The target is an M67 family peptidase from a Chloroflexota bacterium; the sequence shown may be one domain of it.

Target sequence: MLTIYTDLLRALEAHLEAAYPNEGAGLLLGVVGDGGKRVSAILTLENRWDGAEQYHRFLLTPQDMLRGEQEAARRGLDVIGIFHSHPDHPAEPSGFDREWALPWYSYLITTVAQGRATRSRSWLLKDDRSGYDEEAVQITEQRPPSTDHAPLEKA

Starting binder, a minibinder of 86 residues: NEDPERAVYDLLEEPFEASENGLEITEDNIEELLFELKKIFPSNKELKEFLIKMFIEFMKTGDPENRRFAKILQIILLAIEEETEQ

The two are predicted to dock like this:
């Protein structure tokens, strides 16, 4: 299960809509627990190259992932998934792959139909890399930052 | 060097032992690791398949150190893909 706060889902959708008609992408930062993964932050990515030969391979560069791991460490989080859009196509993993796709990561795919995000689905690559399993997505409201029961909120 | 799994593991350990509490991943570390890994494997295809296998093994343990090693392997695999697109 992948749990994501509503405001983060809206933020990643806005990024993906802004990239339309091109694919947009980013990283999911969060924690892994007994019930699955929880997204606590996102890191949006830029398309570094406009050339067609790099379109399907450069969506996620080693430098992008390095920066994502450094940022996650700074926040006490982990890089737990990758999000990207399918402009005018279903929110399903394509058959050409992703030779860079690895098990364990959540691949959150969002259909952006005519510039609007319509559906997001999450996928896990099987350990033998033969195919994907759909991962349930739970959207959670942002918890109020401070209540009488909250621990210290700031430094 | 006769055991490629051990050779890869030793290359991963060195940066971790040189770093205080965590894995200090830099662009230079990635370039150095990839350069050394290519000496062990005759082709990018064989290297990639081997590193994917090790990634899966590291992630199955749930151990934080192994997860960090797996994250380094992910970055290496992306670097291999970037070169292939030349």
């Amino acid at each position: 299960m992948l749990t994501i706060y509503t405001d983060l889902l809206r933020a990643l959708e806005a990024h993906l809509e802004a990239a339309y008609p091109n694919e947009g992408a980013g990283l999911l930062l969060g924690v892994v627990g007994d019930g699955g993964k929880r997204v606590s932050a996102i890191l949006t990515l830029e398309n570094r190259w406009d050339g067609a030969e790099q379109y399907h391979r450069f969506l996620l560069t080693p430098q992008d992932m390095l920066r994502g791991e450094q940022e996650a460490a700074r926040r006490g989080l982990d890089v737990i998934g990758i999000f990207h859009s399918h402009p005018d196509h279903p929110a399903e993993p394509s058959g050409f792959d992703r030779e860079w796709a690895l098990p364990w990561y959540s691949y959150l795919i969002t259909t952006v139909a005519q510039g609007r995000a319509t559906r997001s689905r999450s996928w896990l690559l099987k350990d033998d890399r033969s195919g994907y399993d759909e991962e349930a997505v739970q959207i959670t409201e942002q918890r109020p930052p401070s209540t009488d029961h909250a621990p210290l909120e700031k430094a | 060097n006769e055991d490629p799994e051990r050779a890869v593991y030793d290359l991963l350990e060195e940066p971790f032992e040189a770093s205080e509490n965590g894995l200090e991943i830099t662009e230079d570390n990635i370039e150095e690791l990839l350069f050394e890994l290519k000496k062990i494997f005759p082709s990018n295809k064989e290297l990639k398949e081997f590193l994917i296998k090790m990634f899966i093994e590291f992630m199955k343990t749930g151990d934080p150190e192994n997860r960090r090693f797996a994250k380094i392997l992910q970055i290496i695999l992306l670097a291999i893909e970037e070169e292939t697109e030349q």

Structures and outcomes alike were computed, not measured: what each sequence change did was inferred from how favorably a structure prediction model judged the interface.

The first mutant combined P15L, in helix 1 of the binder, with E81R, in helix 4. Seemingly, the P15L/E81R variant's predicted affinity for the target, compared with that of the starting design, was higher, and both substitutions were carried forward. Neither residue 15 touched the target, before or after. At position 81, glutamate had only grazed the target's Trp100, whereas arginine lay against it, probably because its longer side chain offered more surface to the aromatic ring. Binder Lys48 and Ile80 also gained contact with Trp100, while Ile25 lost Leu66 and Glu85 lost Arg57. The pair was tested together, so the credit cannot be divided with certainty.

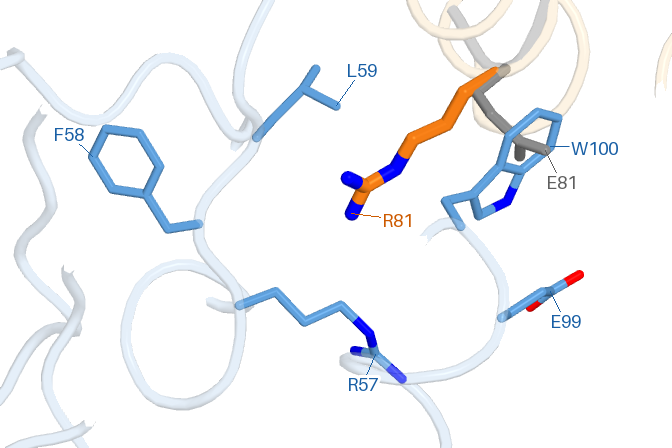
E81R in close-up, with the old side chain in gray, the new one in orange and target residues, including Arg57, Glu99 and Trp100, in blue. In every panel, a dashed line is a polar contact in that particular model; the discussion ignores those that don't recur across predictions.

The next mutant added G22I, in a binder loop, and K48R, in helix 3. Bottom line on G22I/K48R: improved predicted binding, so this became the current lead. Gly22 had made no steady contact. Ile22 packed against the target's Glu69 and Gln70, and its backbone hydrogen-bonded to Gln70. A likely reason is that isoleucine supplied nonpolar surface where glycine has no side chain. At position 48, lysine's salt bridge with Glu99 gave way to arginine's packing on Glu99 and Trp100. The side chain's hydrogen bond to the backbone of Glu99 persisted, though arginine now sat near the like-charged Arg129. Which substitution mattered more was left open.

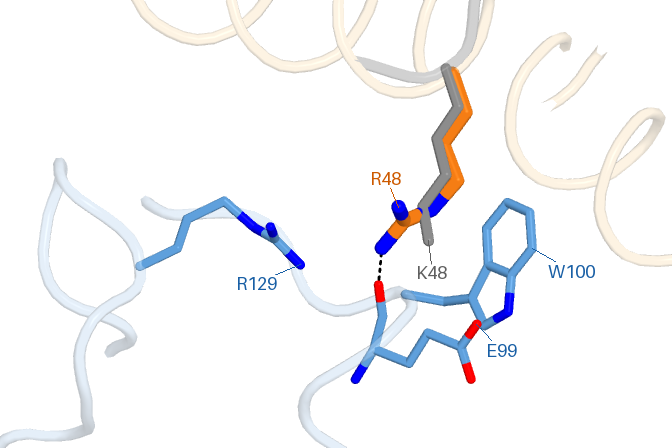
K48R in close-up, beside target residues Glu99, Trp100 and Arg129.

I56V, in helix 3, was then paired with A79V, in helix 4. The I56V/A79V change seemed to do nothing to predicted binding, and the current lead stayed as it was. Ile56 had packed on the target's Pro103; valine did too, and also reached Asp127. Residue 79 rested on Pro62 as alanine and as valine. All four side chains are nonpolar and the main contacts survived, which may be why so little changed.

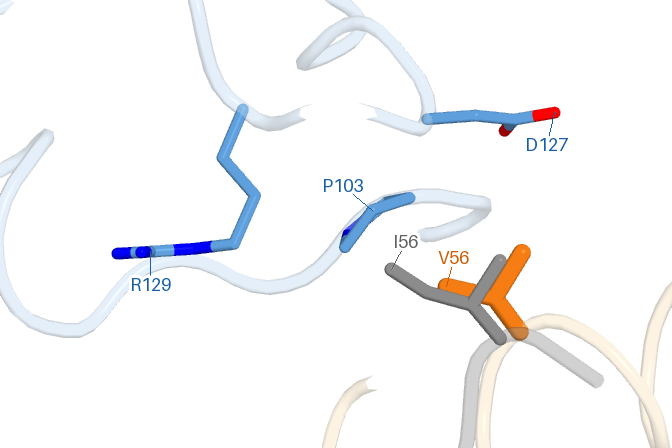
I56V in close-up, beside target residues Pro103, Asp127 and Arg129.

The following mutant joined I25D, in the same loop as Ile22, to R81N, in helix 4. Seemingly, the I25D/R81N variant's predicted affinity for the target, compared with that of the current lead, was far lower, and neither substitution was kept. Ile25 had offered a backbone hydrogen bond to the target's Gln70; Asp25 made no steady contact. The damage spread along the loop: Ile22 lost its packing on Glu69 and its own backbone bond to Gln70. Asn81 still packed on Trp100, so the loop looks the likelier culprit, perhaps because a charged side chain suits that nonpolar position poorly. The pairing leaves some doubt.

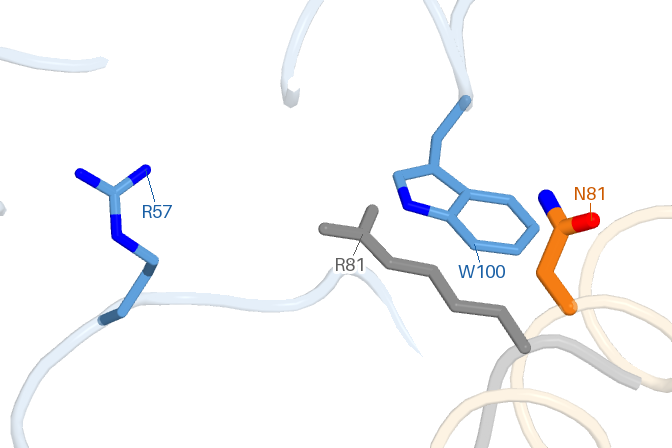
R81N in close-up, beside target residues Arg57 and Trp100.

Next came I52L, in helix 3, with L77M, in helix 4. Bottom line on I52L/L77M: predicted binding unaffected, and the current lead stood. Ile52 had packed on the target's Leu102 and Arg129, and leucine kept only Arg129. Met77 held on to Leu102, as Leu77 had. Each swap exchanged one nonpolar side chain for another of similar size, which may explain the small effect.

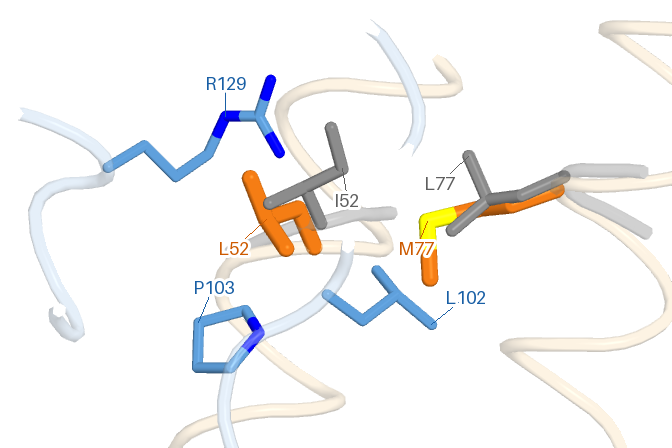
I52L and L77M in close-up, beside target residues Leu102, Pro103 and Arg129.

Another mutant put R48K and I56A together, both in helix 3. The R48K/I56A change seemed to do nothing to predicted binding, so the current lead was retained. Lys48 kept the side-chain hydrogen bond to the backbone of the target's Glu99 and the packing on Trp100. Ala56, much smaller than isoleucine, was left with only a slight touch on Pro103. The contacts do not explain why that loss went unpunished.

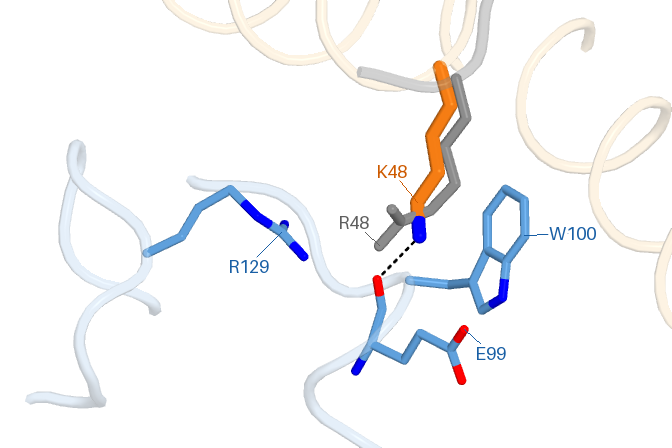
R48K in close-up, beside target residues Glu99, Trp100 and Arg129.

I52Y and M59I, also both in helix 3, were tried together. Seemingly, the I52Y/M59I variant's predicted affinity for the target, compared with that of the current lead, was about the same, and the lead did not change. Tyr52 kept the packing on the target's Leu102 and Arg129, added Pro103, and gained a side-chain hydrogen bond to the backbone of Asp127. Ile59 still covered Trp104, as Met59 had. The contact list grew without a predicted gain, and nothing in it says why.

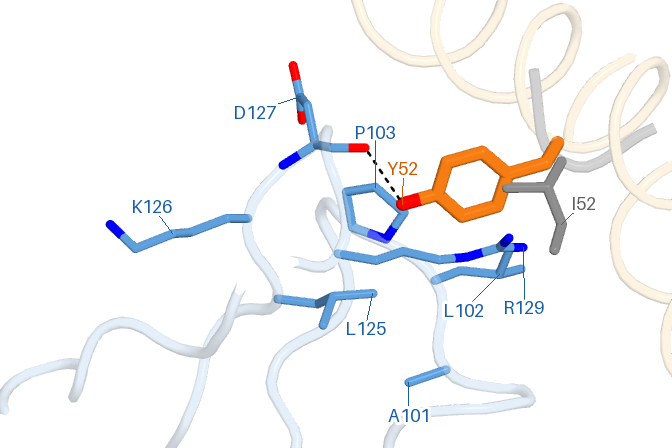
I52Y in close-up, beside target residues including Leu102, Pro103, Asp127 and Arg129.

The next pair was E27D, in helix 2, and K71R, in helix 4. Bottom line on E27D/K71R: predicted binding unaffected, and neither was adopted. Glu27 had packed on the target's Gln63 and formed a salt bridge with the target's Arg67. Asp27 lost that bridge and only brushed Gln63 and Leu66, probably because its side chain is shorter. Arg71 preserved all that Lys71 had done: packing on Glu69, and salt bridges with Glu69 and Asp78.

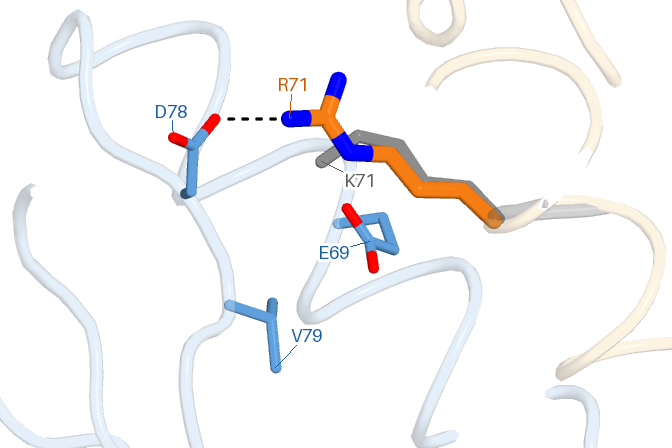
K71R in close-up, beside target residues Glu69, Asp78 and Val79.

R48K then returned alongside T84H, in helix 4. The R48K/T84H change seemed to do nothing to predicted binding, leaving the current lead in place. Lys48 again bonded to the backbone of the target's Glu99 and packed on Trp100. Thr84 had scarcely met Trp100, while His84 packed on it, plausibly through its larger, aromatic side chain. Binder Glu85 also picked up Trp49, yet the extra contacts brought no predicted benefit.

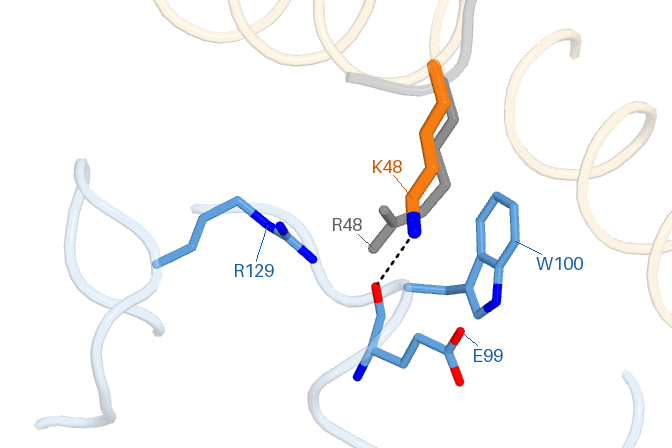
R48K in close-up, this time from the mutant with T84H, beside target residues Glu99, Trp100 and Arg129.

L23E, in the loop, was combined with R81K, in helix 4. Seemingly, the L23E/R81K variant's predicted affinity for the target, compared with that of the current lead, was about the same, so neither was carried forward. Leu23 had packed on the target's Gln70, Ala73 and Arg74. Glu23 kept the last two and gained a side-chain hydrogen bond to the backbone of Arg74, which may have offset the lost nonpolar surface. Lys81 stayed packed on Trp100.

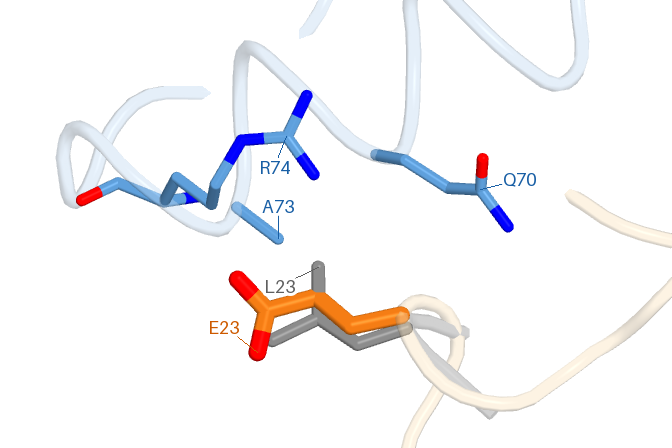
L23E in close-up, beside target residues Gln70, Ala73 and Arg74.

The mutant after that brought together I25N, in the loop, and L78M, in helix 4. Bottom line on I25N/L78M: much poorer predicted binding, and the current lead was kept. Met78 retained every contact of Leu78, on the target's Leu60, Thr61, Pro62 and Met65. Asn25, by contrast, lost the backbone hydrogen bond to Gln70, and Ile22 again lost both Glu69 and its own bond to Gln70. This points to position 25, where a polar side chain seems unwelcome even without a charge, although L78M was never tested alone.

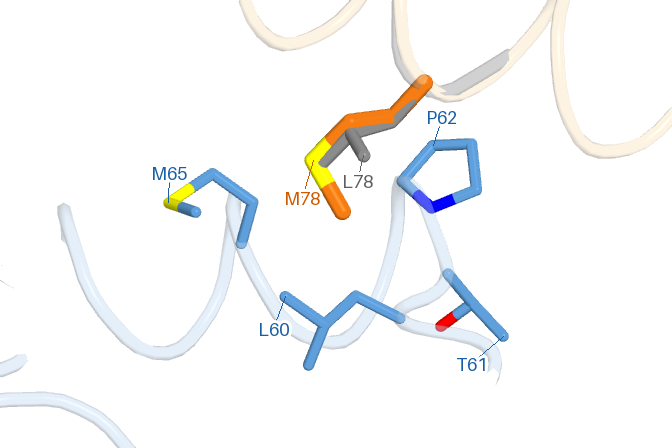
L78M in close-up, beside target residues Leu60, Thr61, Pro62 and Met65.

E27L, in helix 2, was next joined to R48K. The E27L/R48K change seemed to do nothing to predicted binding, and the current lead held. Leu27 gave up the salt bridge with the target's Arg67 but packed on Gln63 and Leu66, so nonpolar contact may have made up for the lost charge pairing. Lys48 behaved as before, on Glu99 and Trp100.

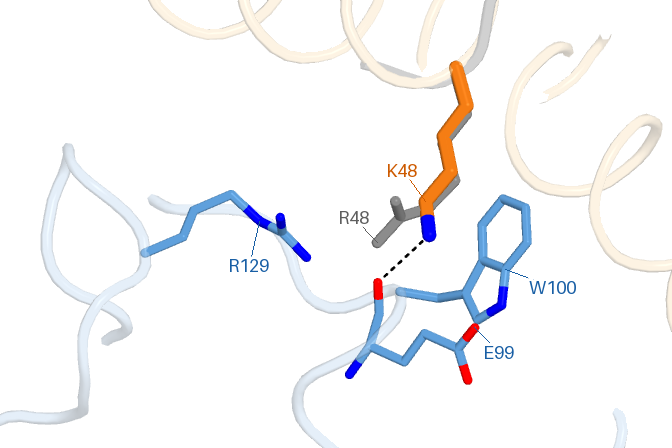
R48K in close-up, from the mutant with E27L, beside target residues Glu99, Trp100 and Arg129.

R48Q, in helix 3, was paired with E85R, near the end of helix 4. Seemingly, the R48Q/E85R variant's predicted affinity for the target, compared with that of the current lead, was about the same, and neither entered the lead. Uncharged Gln48 still hydrogen-bonded to the backbone of the target's Glu99 and packed on Trp100, which suggests that a positive charge is not essential there. Arg85 exchanged glutamate's faint touches on Arg57 and Trp100 for packing on Trp49 and a hydrogen bond to His56.

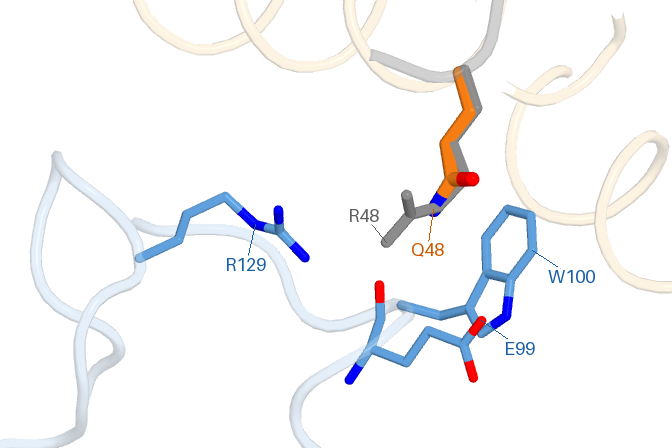
R48Q in close-up, beside target residues Glu99, Trp100 and Arg129.

A further mutant held E27N, in helix 2, and L77Y, in helix 4. Bottom line on E27N/L77Y: predicted binding unaffected, with the current lead unchanged. Asn27 kept Gln63 but, being uncharged, lost the salt bridge with the target's Arg67. Tyr77 stayed on Leu102, added Trp100, and made a side-chain hydrogen bond to the backbone of Trp100. Ile52, however, lost Leu102, so gains and losses may have balanced.

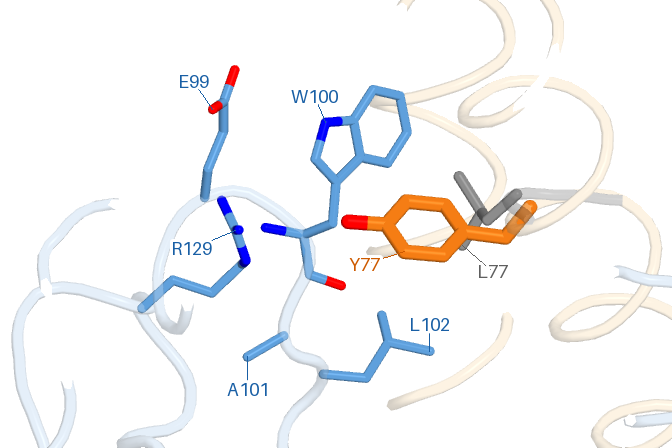
L77Y in close-up, beside target residues including Glu99, Trp100, Leu102 and Arg129.

I25V, in the loop, was tested with E27L, in helix 2. The I25V/E27L change seemed to do nothing to predicted binding, and the current lead remained. Val25 kept the backbone hydrogen bond to the target's Gln70 and added packing on Leu66, consistent with a need for a nonpolar side chain there. Leu27 packed on Pro62 and Gln63, again without the salt bridge to Arg67.

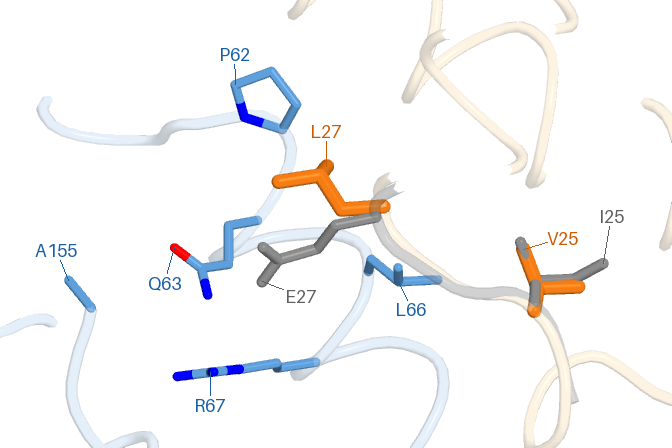
I25V and E27L in close-up, beside target residues including Pro62, Gln63, Leu66 and Arg67.

The overall best was therefore the G22I/K48R mutant, which also carries P15L and E81R. It was predicted to bind far better than the starting design.

Final binder: NEDPERAVYDLLEELFEASENILEITEDNIEELLFELKKIFPSNKELREFLIKMFIEFMKTGDPENRRFAKILQIILLAIREETEQ

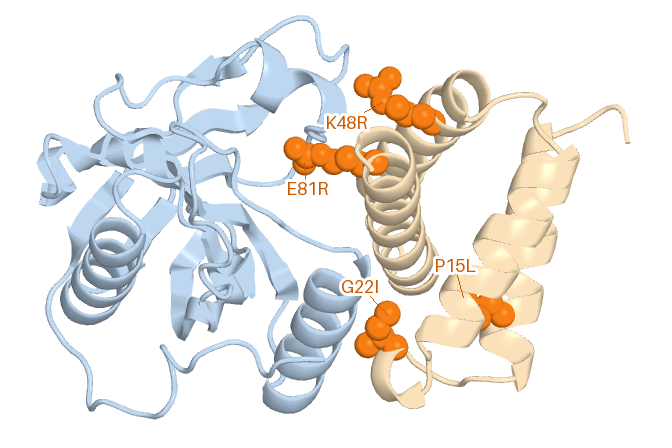
The whole final complex, with the target in pale blue, the binder in pale orange and the side chains that differ from the start as orange spheres.

Taken together, the predictions favor a binder that meets this target with a nonpolar loop and two largely nonpolar helix faces. In the loop, position 25 should be isoleucine or valine; aspartate and asparagine there accompanied the two large predicted losses, each time with a partner substitution. Isoleucine at 22 is favored over glycine, though it arrived with K48R. Helix 4 places Ile75, Leu78 and Ala79 on the target's Pro62 and its neighbors, and methionine at 78 did not disturb those contacts. Helix 3 sets residues 52, 55, 56 and 59 against the stretch from Leu102 to Trp104, where the nonpolar swaps tried at 52, 56 and 59 were tolerated.

Around that core, position 71 suits a positive side chain facing the target's Glu69 and Asp78; lysine and arginine served equally. Position 48 wants a side chain able to hydrogen-bond to the backbone of Glu99, and arginine, lysine and glutamine all did. At 81, arginine or lysine is favored for covering Trp100, although E81R was never isolated from P15L. Position 27 was forgiving, since losing its salt bridge cost nothing visible. Above all, the predictions advise against polar side chains at 25, and against counting extra contacts as extra affinity.